Variants of a minibinder against deoxyribose-phosphate aldolase

The target is deoxyribose-phosphate aldolase from Corynebacterium.

Target sequence: MREYLDPLDKPTLDGPVTVLPTHLPLTGEHVRCVVGYPLGASQTLVKAAEARLAVAMGATEVEYVPRREYLTDPSALLSEFIAIKESVSEEIPLGLRVRQGEEEAVREVPAAWVTVS

Starting binder sequence: NEIEISQAKLANLASAGERMTTKYNRAIGEGGSDQEVNEYARILIFIRRVYKGFERQLAEAIARAN

The two are predicted to dock like this:
Amino acid sequence: MREYLDPLDKPTLDGPVTVLPTHLPLTGEHVRCVVGYPLGASQTLVKAAEARLAVAMGATEVEYVPRREYLTDPSALLSEFIAIKESVSEEIPLGLRVRQGEEEAVREVPAAWVTVS
Amino acid sequence: NEIEISQAKLANLASAGERMTTKYNRAIGEGGSDQEVNEYARILIFIRRVYKGFERQLAEAIARAN
């Protein structure tokens, strides 16, 4: 997976990629869009809307950075996950992106994957 | 009001559980992929765990009020 996490990057689509929302639209078989990067500081409904738009613009899967204060609140983690999951088509996998050391906090979240960065 | 907050959280979880159960049952009945079925099952398991936590919090809040 090649990651393009600078807005000024120009993604190449010769394999699976991770991109920012502003790199879209793109057309590819494996385009992961990360919403809320890097801090997770966007409101949950804003992340959900951006995820929905990312899929409409060519993302084939989505990951998000959770709100950091939610890492100690399982109910808030679940609520944010469900809100974003329901915003995208059922076939779109939803992953999490966390920092090193945060893996245990999200262990029970039913994400399709967890990226550590 | 601690009791009202806990009741609202339980109601929200129950609503989310009903929506995910509907999606789970549709996936089973309409030949959804194993991946879809597993995703909804995992969501329902997590909902149940959080729900039990709030049930305990509600019971404690009621005990403190009486």

Nothing here is measured experimentally; the structures and binding effects are all computational predictions.

Round 1 makes the mutation E36V, and computed binding goes up sharply. E36, on the binder's second helix, places a negative charge near target E90. Valine only brushes target E90 and E91, so the benefit probably comes from removing the repulsion. Binder F46 also gains a contact with target P74. The variant becomes the working design.

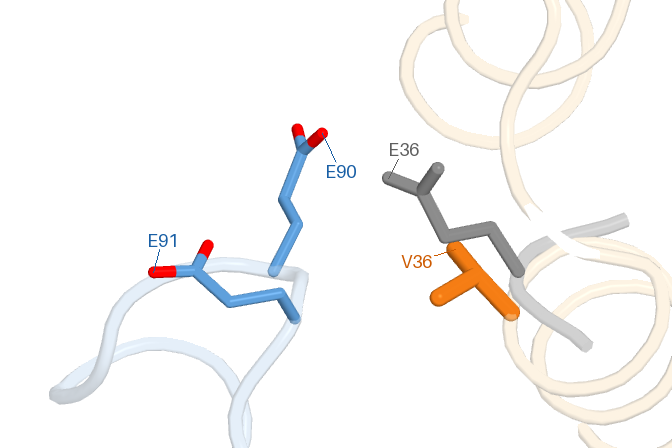
E36V beside target E90 and E91, with the old side chain in gray, the new one in orange and target residues in blue. Throughout, dashed lines are the polar contacts of just the one model drawn; the text goes by what most predictions agree on, which may be fewer bonds.

Round 2 tries R42W, and computed binding goes down by a wide margin. The second-helix arginine lies against target P110 and hydrogen-bonds to the backbone of target A111. Tryptophan loses the hydrogen bond and only grazes the proline, while binder K23, Y40 and F46 each lose some packing. The rigid ring seems a poor substitute for a flexible donor, and R42 stays.

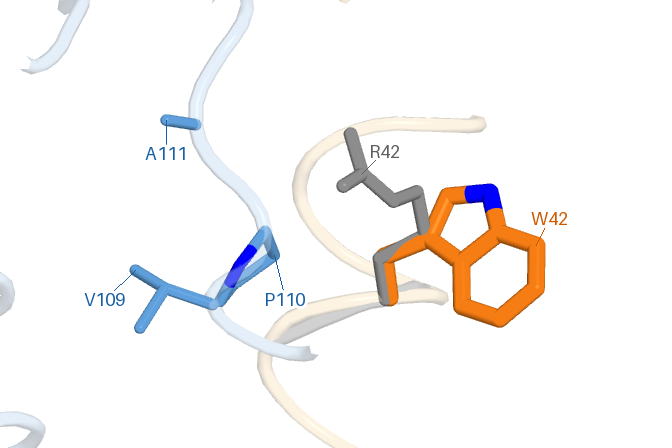
R42W with target V109, P110 and A111.

With R49A in round 3, computed binding goes down. R49 reaches from the second helix to form a salt bridge with target E108, whereas alanine makes no lasting contact. Leaving that glutamate without a partner is the likely cost, and the mutation is dropped.

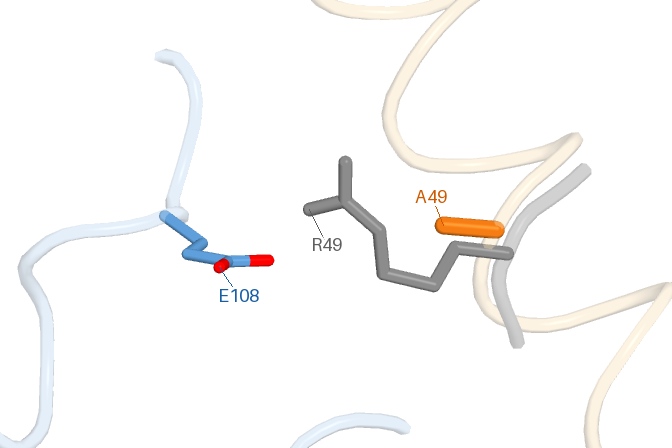
R49A with target E108.

Round 4 introduces M20V, which sends computed binding steeply down. M20, on the first helix, rests against target E86; with valine there, the binder has no reliably predicted placement. A short, branched side chain may lack methionine's reach, and it is also less favorable in a helix. The working design keeps M20.

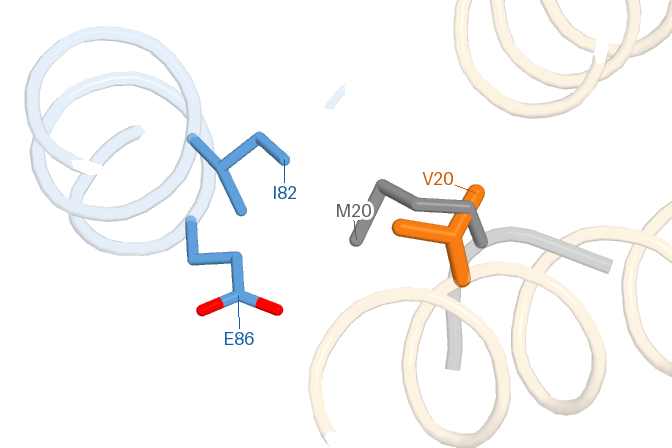
M20V with target I82 and E86.

In round 5, Q35V brings computed binding down. The second-helix glutamine makes only glancing contact with target P93, and valine has no stable partner. Binder F46 also loses its contact with target P74. These small differences do not clearly explain the result. Q35 is retained.

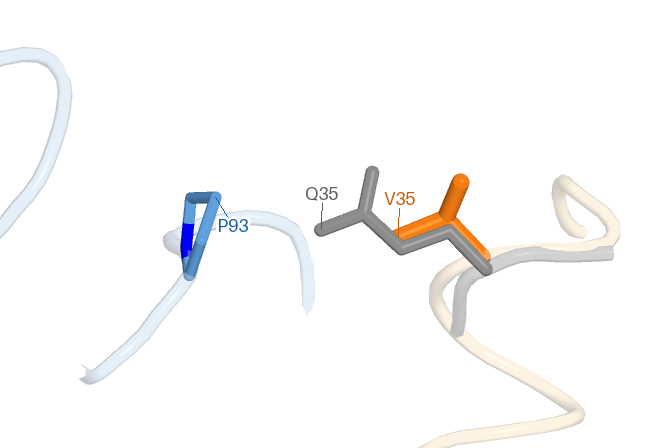
Q35V with target P93.

Round 6 tests V36W, and computed binding goes far down. Valine sits lightly against target E90 and E91, but the tryptophan variant cannot be placed on the target with confidence. Taken with round 1, this suggests that the position suits an uncharged side chain only if it is modest in size. V36 stays.

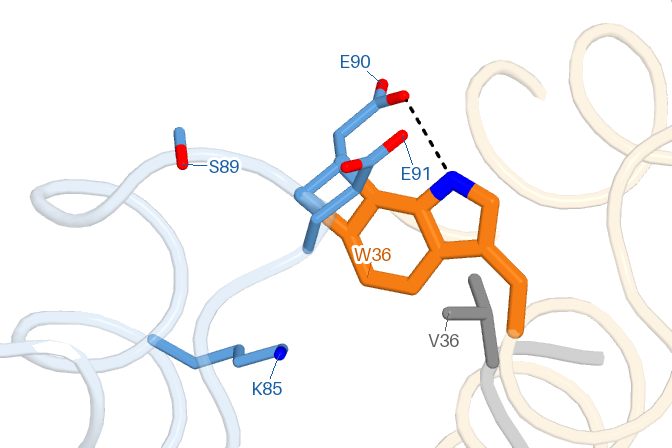
V36W with target K85, S89, E90 and E91.

The mutation in round 7 is I43R, and computed binding goes down heavily. I43, on the second helix, nestles against target F81 and P110. With arginine, no dependable bound arrangement emerges, plausibly because a long, charged group is costly to bury against nonpolar rings. The variant is set aside.

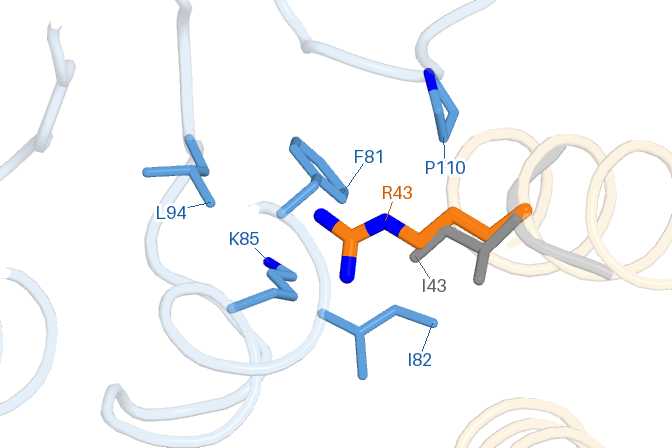
I43R laid onto the earlier design's pose, with target F81, I82, K85, L94 and P110.

Round 8 makes F46A, and computed binding goes up substantially. The second-helix phenylalanine touches target P74, L78, E108, V109 and P110, of which alanine keeps L78 and P110. Elsewhere, binder K9 gains a salt bridge to target D73 and contact with target S75, and binder V36 settles against target E90. Binder K23 loses its hold on target E90, and binder Y40 its contact with target K85. One reading is that the bulky ring, despite its broad contact, keeps the helices from seating well. F46A joins E36V in the working design.

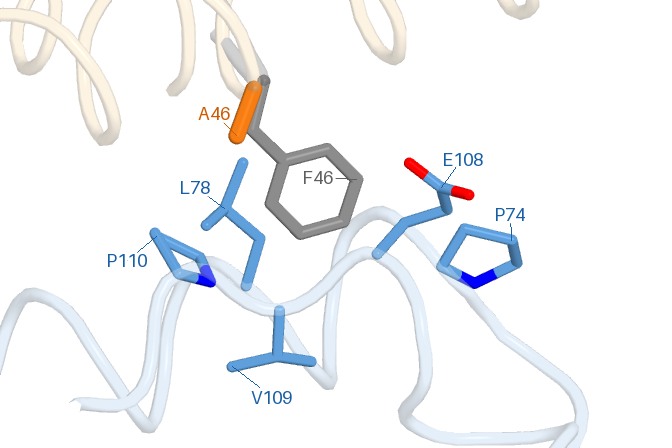
F46A with target P74, L78, E108, V109 and P110.

R49L, in round 9, takes computed binding down. The salt bridge to target E108 gives way to a faint touch from leucine. Binder R42 regains its hydrogen bond to the backbone of target A111, but binder Y40 loses one to target E90, and binder K9 and V50 lose some packing. Like alanine, leucine appears to engage target E108 too weakly, so R49 remains.

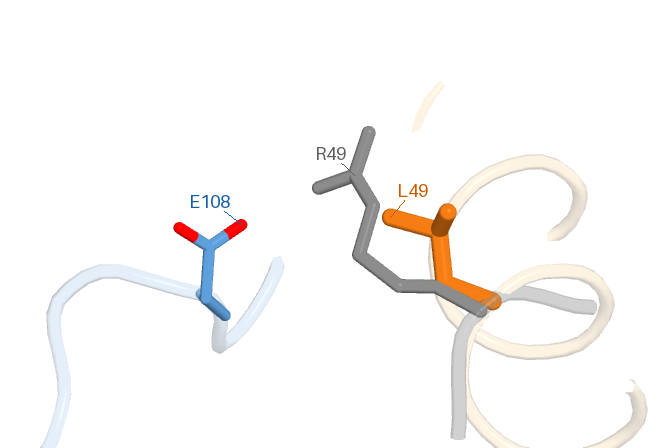
R49L with target E108.

Round 10 tries L13V, and computed binding is essentially unchanged. The first-helix leucine only skims target S75 and L78, and valine makes no persistent contact. Among other shifts, binder K23 recovers its salt bridge to target E90 while binder K9 loses its bridge to target D73, changes that may offset each other. The mutation is not carried forward.

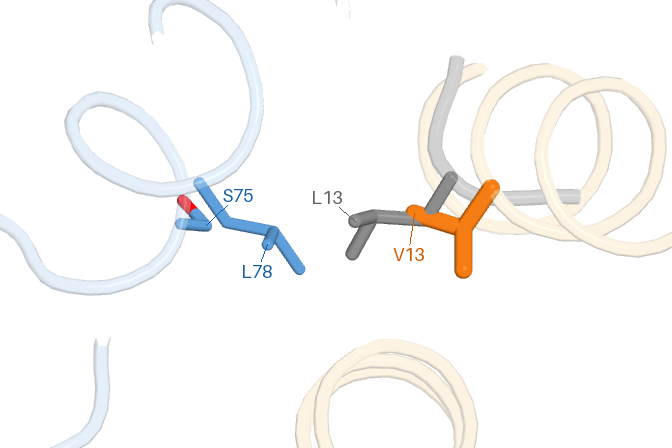
L13V with target S75 and L78.

With I47Y in round 11, computed binding goes down sharply. I47, on the second helix, makes hydrophobic contact with target I82; tyrosine gives this up and scarcely reaches target L78. Binder M20 and R42 gain contacts, but the salt bridges from binder K9 to target D73 and from binder R26 to target E90 disappear. The larger, more polar ring probably fits badly and shifts the binder. I47 is kept.

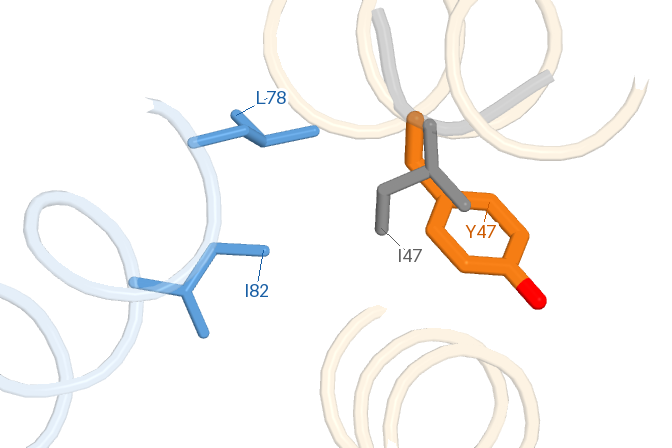
I47Y with target L78 and I82.

Round 12 tests R49Y, and computed binding holds about level. Tyrosine lies against target E108 in place of the salt bridge, and binder R42 picks up the hydrogen bond to the backbone of target A111. Compared with alanine and leucine, this suggests that solid contact with the glutamate can stand in for charge pairing. With no clear gain, the working design keeps arginine.

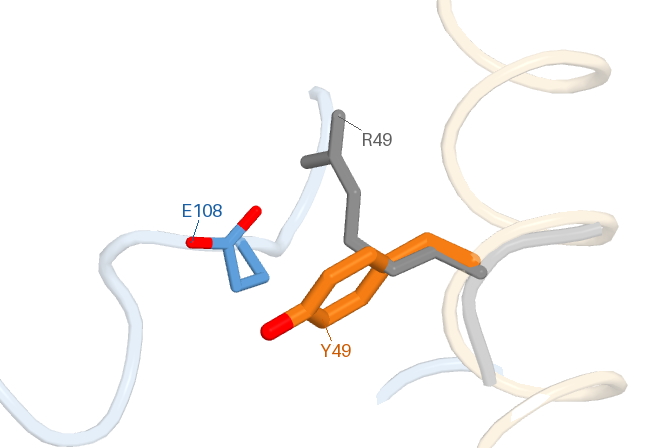
R49Y with target E108.

In round 13, I43W drives computed binding far down. Isoleucine in the working design fits against target F81, I82 and P110, whereas the tryptophan variant has no trustworthy predicted position on the target. Since tryptophan is largely nonpolar, excess size is the likely problem, and it may be part of arginine's problem too. I43 stays.

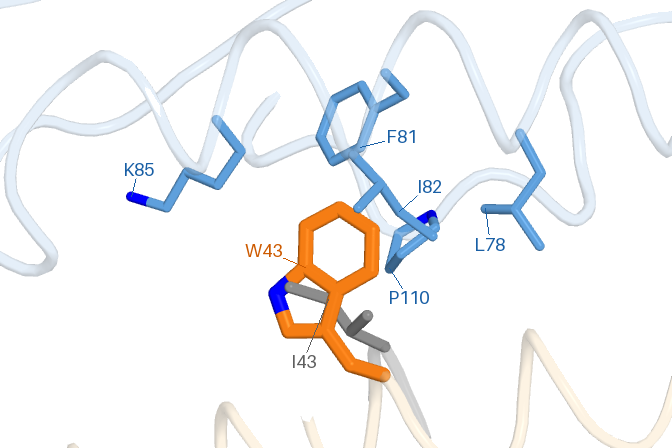
I43W with target L78, F81, I82, K85 and P110.

Round 14 makes E39D, and computed binding goes up. Either acid at this second-helix position forms a salt bridge with target K85. With aspartate, binder I43 also touches that lysine, binder R42 hydrogen-bonds to the backbone of target A111, and binder R49 adds packing against target E108, although binder K9 loses contact with target S75. The shorter side chain may let the helix sit closer while preserving the charge pair. The working design is now E36V/E39D/F46A.

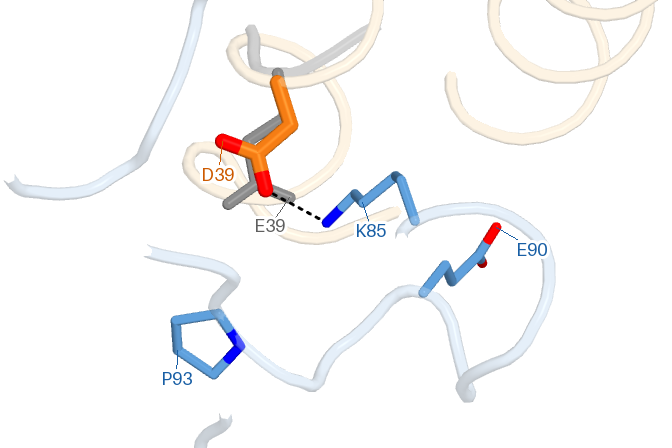
E39D with target K85, E90 and P93.

F54V follows in round 15, and computed binding goes up. The phenylalanine, farther along the second helix, leans on target S75, which valine only brushes. On the binder's first helix, K9 regains contact with that serine and N12 forms a hydrogen bond to target S79. As at position 46, removing a ring may help the first helix approach the target. F54V is carried forward.

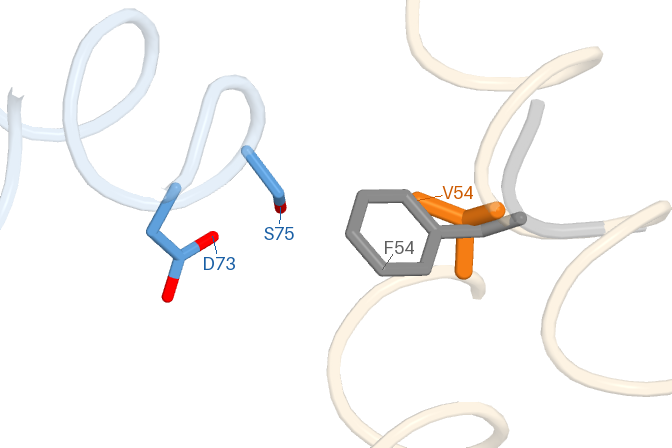
F54V with target D73 and S75.

Round 16 tries N12H, which leaves computed binding about the same. Histidine preserves the hydrogen bond from the first helix to target S79 and adds some packing against it. Either polar side chain seems able to serve the serine, and the extra contact brings no evident benefit. N12 is retained.

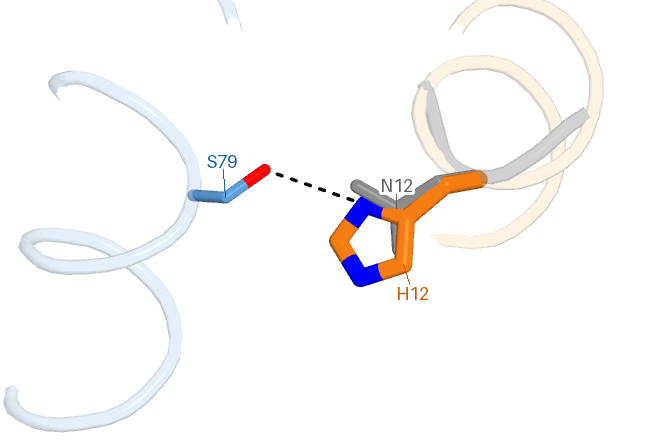
N12H with target S79.

With Q35K in round 17, computed binding hardly moves. Glutamine at this stage lightly touches target E90, E91 and P93. Lysine lies more firmly against the proline but brings its positive charge near target K85, and the effects may cancel. The working design keeps Q35.

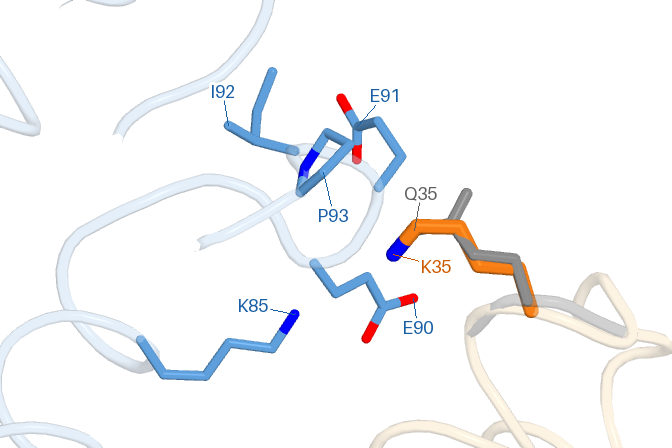
Q35K with target K85, E90, E91, I92 and P93.

Round 18 tests I43V, and computed binding stays roughly where it is. Valine loses contact with target F81 but still meets target I82, K85 and P110. Binder Y40 gains contact with target K85, while binder D39 loses its salt bridge to it. The site apparently tolerates a slightly smaller aliphatic side chain much better than arginine or tryptophan. The mutation is not adopted.

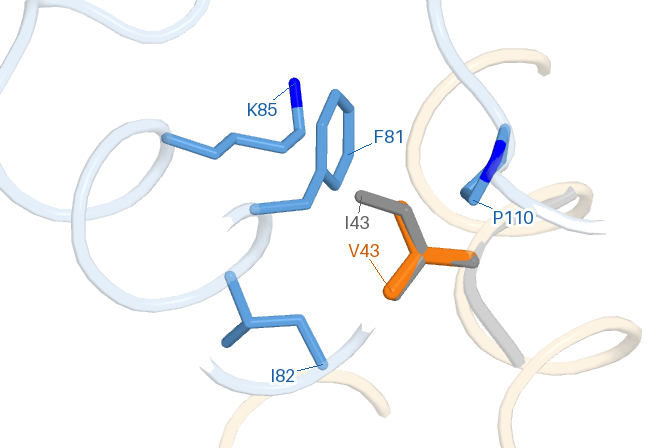
I43V with target F81, I82, K85 and P110.

The best design overall is E36V/E39D/F46A/F54V, the working design from round 15. Its computed binding is far above that of the start, and its interface is predicted with confidence.

Final binder sequence: NEIEISQAKLANLASAGERMTTKYNRAIGEGGSDQVVNDYARILIAIRRVYKGVERQLAEAIARAN

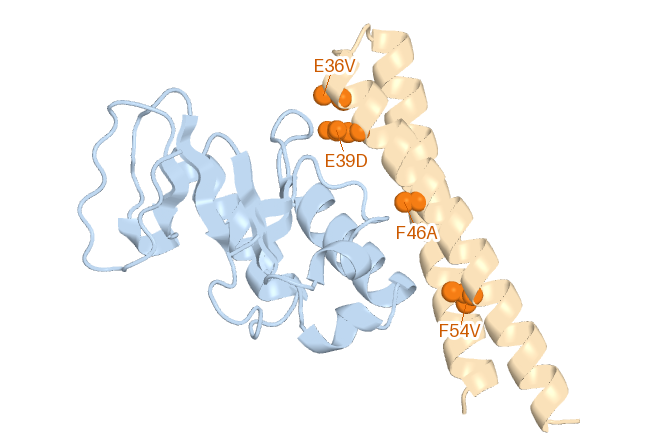
The whole final complex, with the target in pale blue, the binder in pale orange and the side chains that differ from the start as orange spheres.

The predictions favor a binder whose second helix presents compact nonpolar side chains to the target patch formed by L78, F81, I82 and P110. That means isoleucine or valine at binder position 43, alanine at 46 and isoleucine at 47, with V50 alongside. Valine is also preferred to phenylalanine at 54, near target S75. On the binder's first helix, methionine is strongly favored over valine at 20, against target E86.

Around this core, the predictions favor polar and charged partners for the target's surface. Binder position 39 does better with aspartate than glutamate opposite target K85, position 42 suits arginine against target P110 and the A111 backbone, and position 49 suits arginine or tyrosine against target E108. Asparagine or histidine at binder position 12 can hydrogen-bond to target S79. In the final model, binder K9 pairs with target D73, binder R19 and K23 with target E86, and binder R26 with target E90, which binder Y40 also contacts, though no mutation tests these residues directly.

The predictions disfavor an acid at binder position 36 beside target E90, where valine does well, and a long, charged side chain at 43. They also disfavor valine at 35 and alanine or leucine at 49. Most consistently, they count against aromatic bulk at binder positions 36, 42, 43, 46, 47 and 54, even where a ring touches more of the target than the smaller alternative does.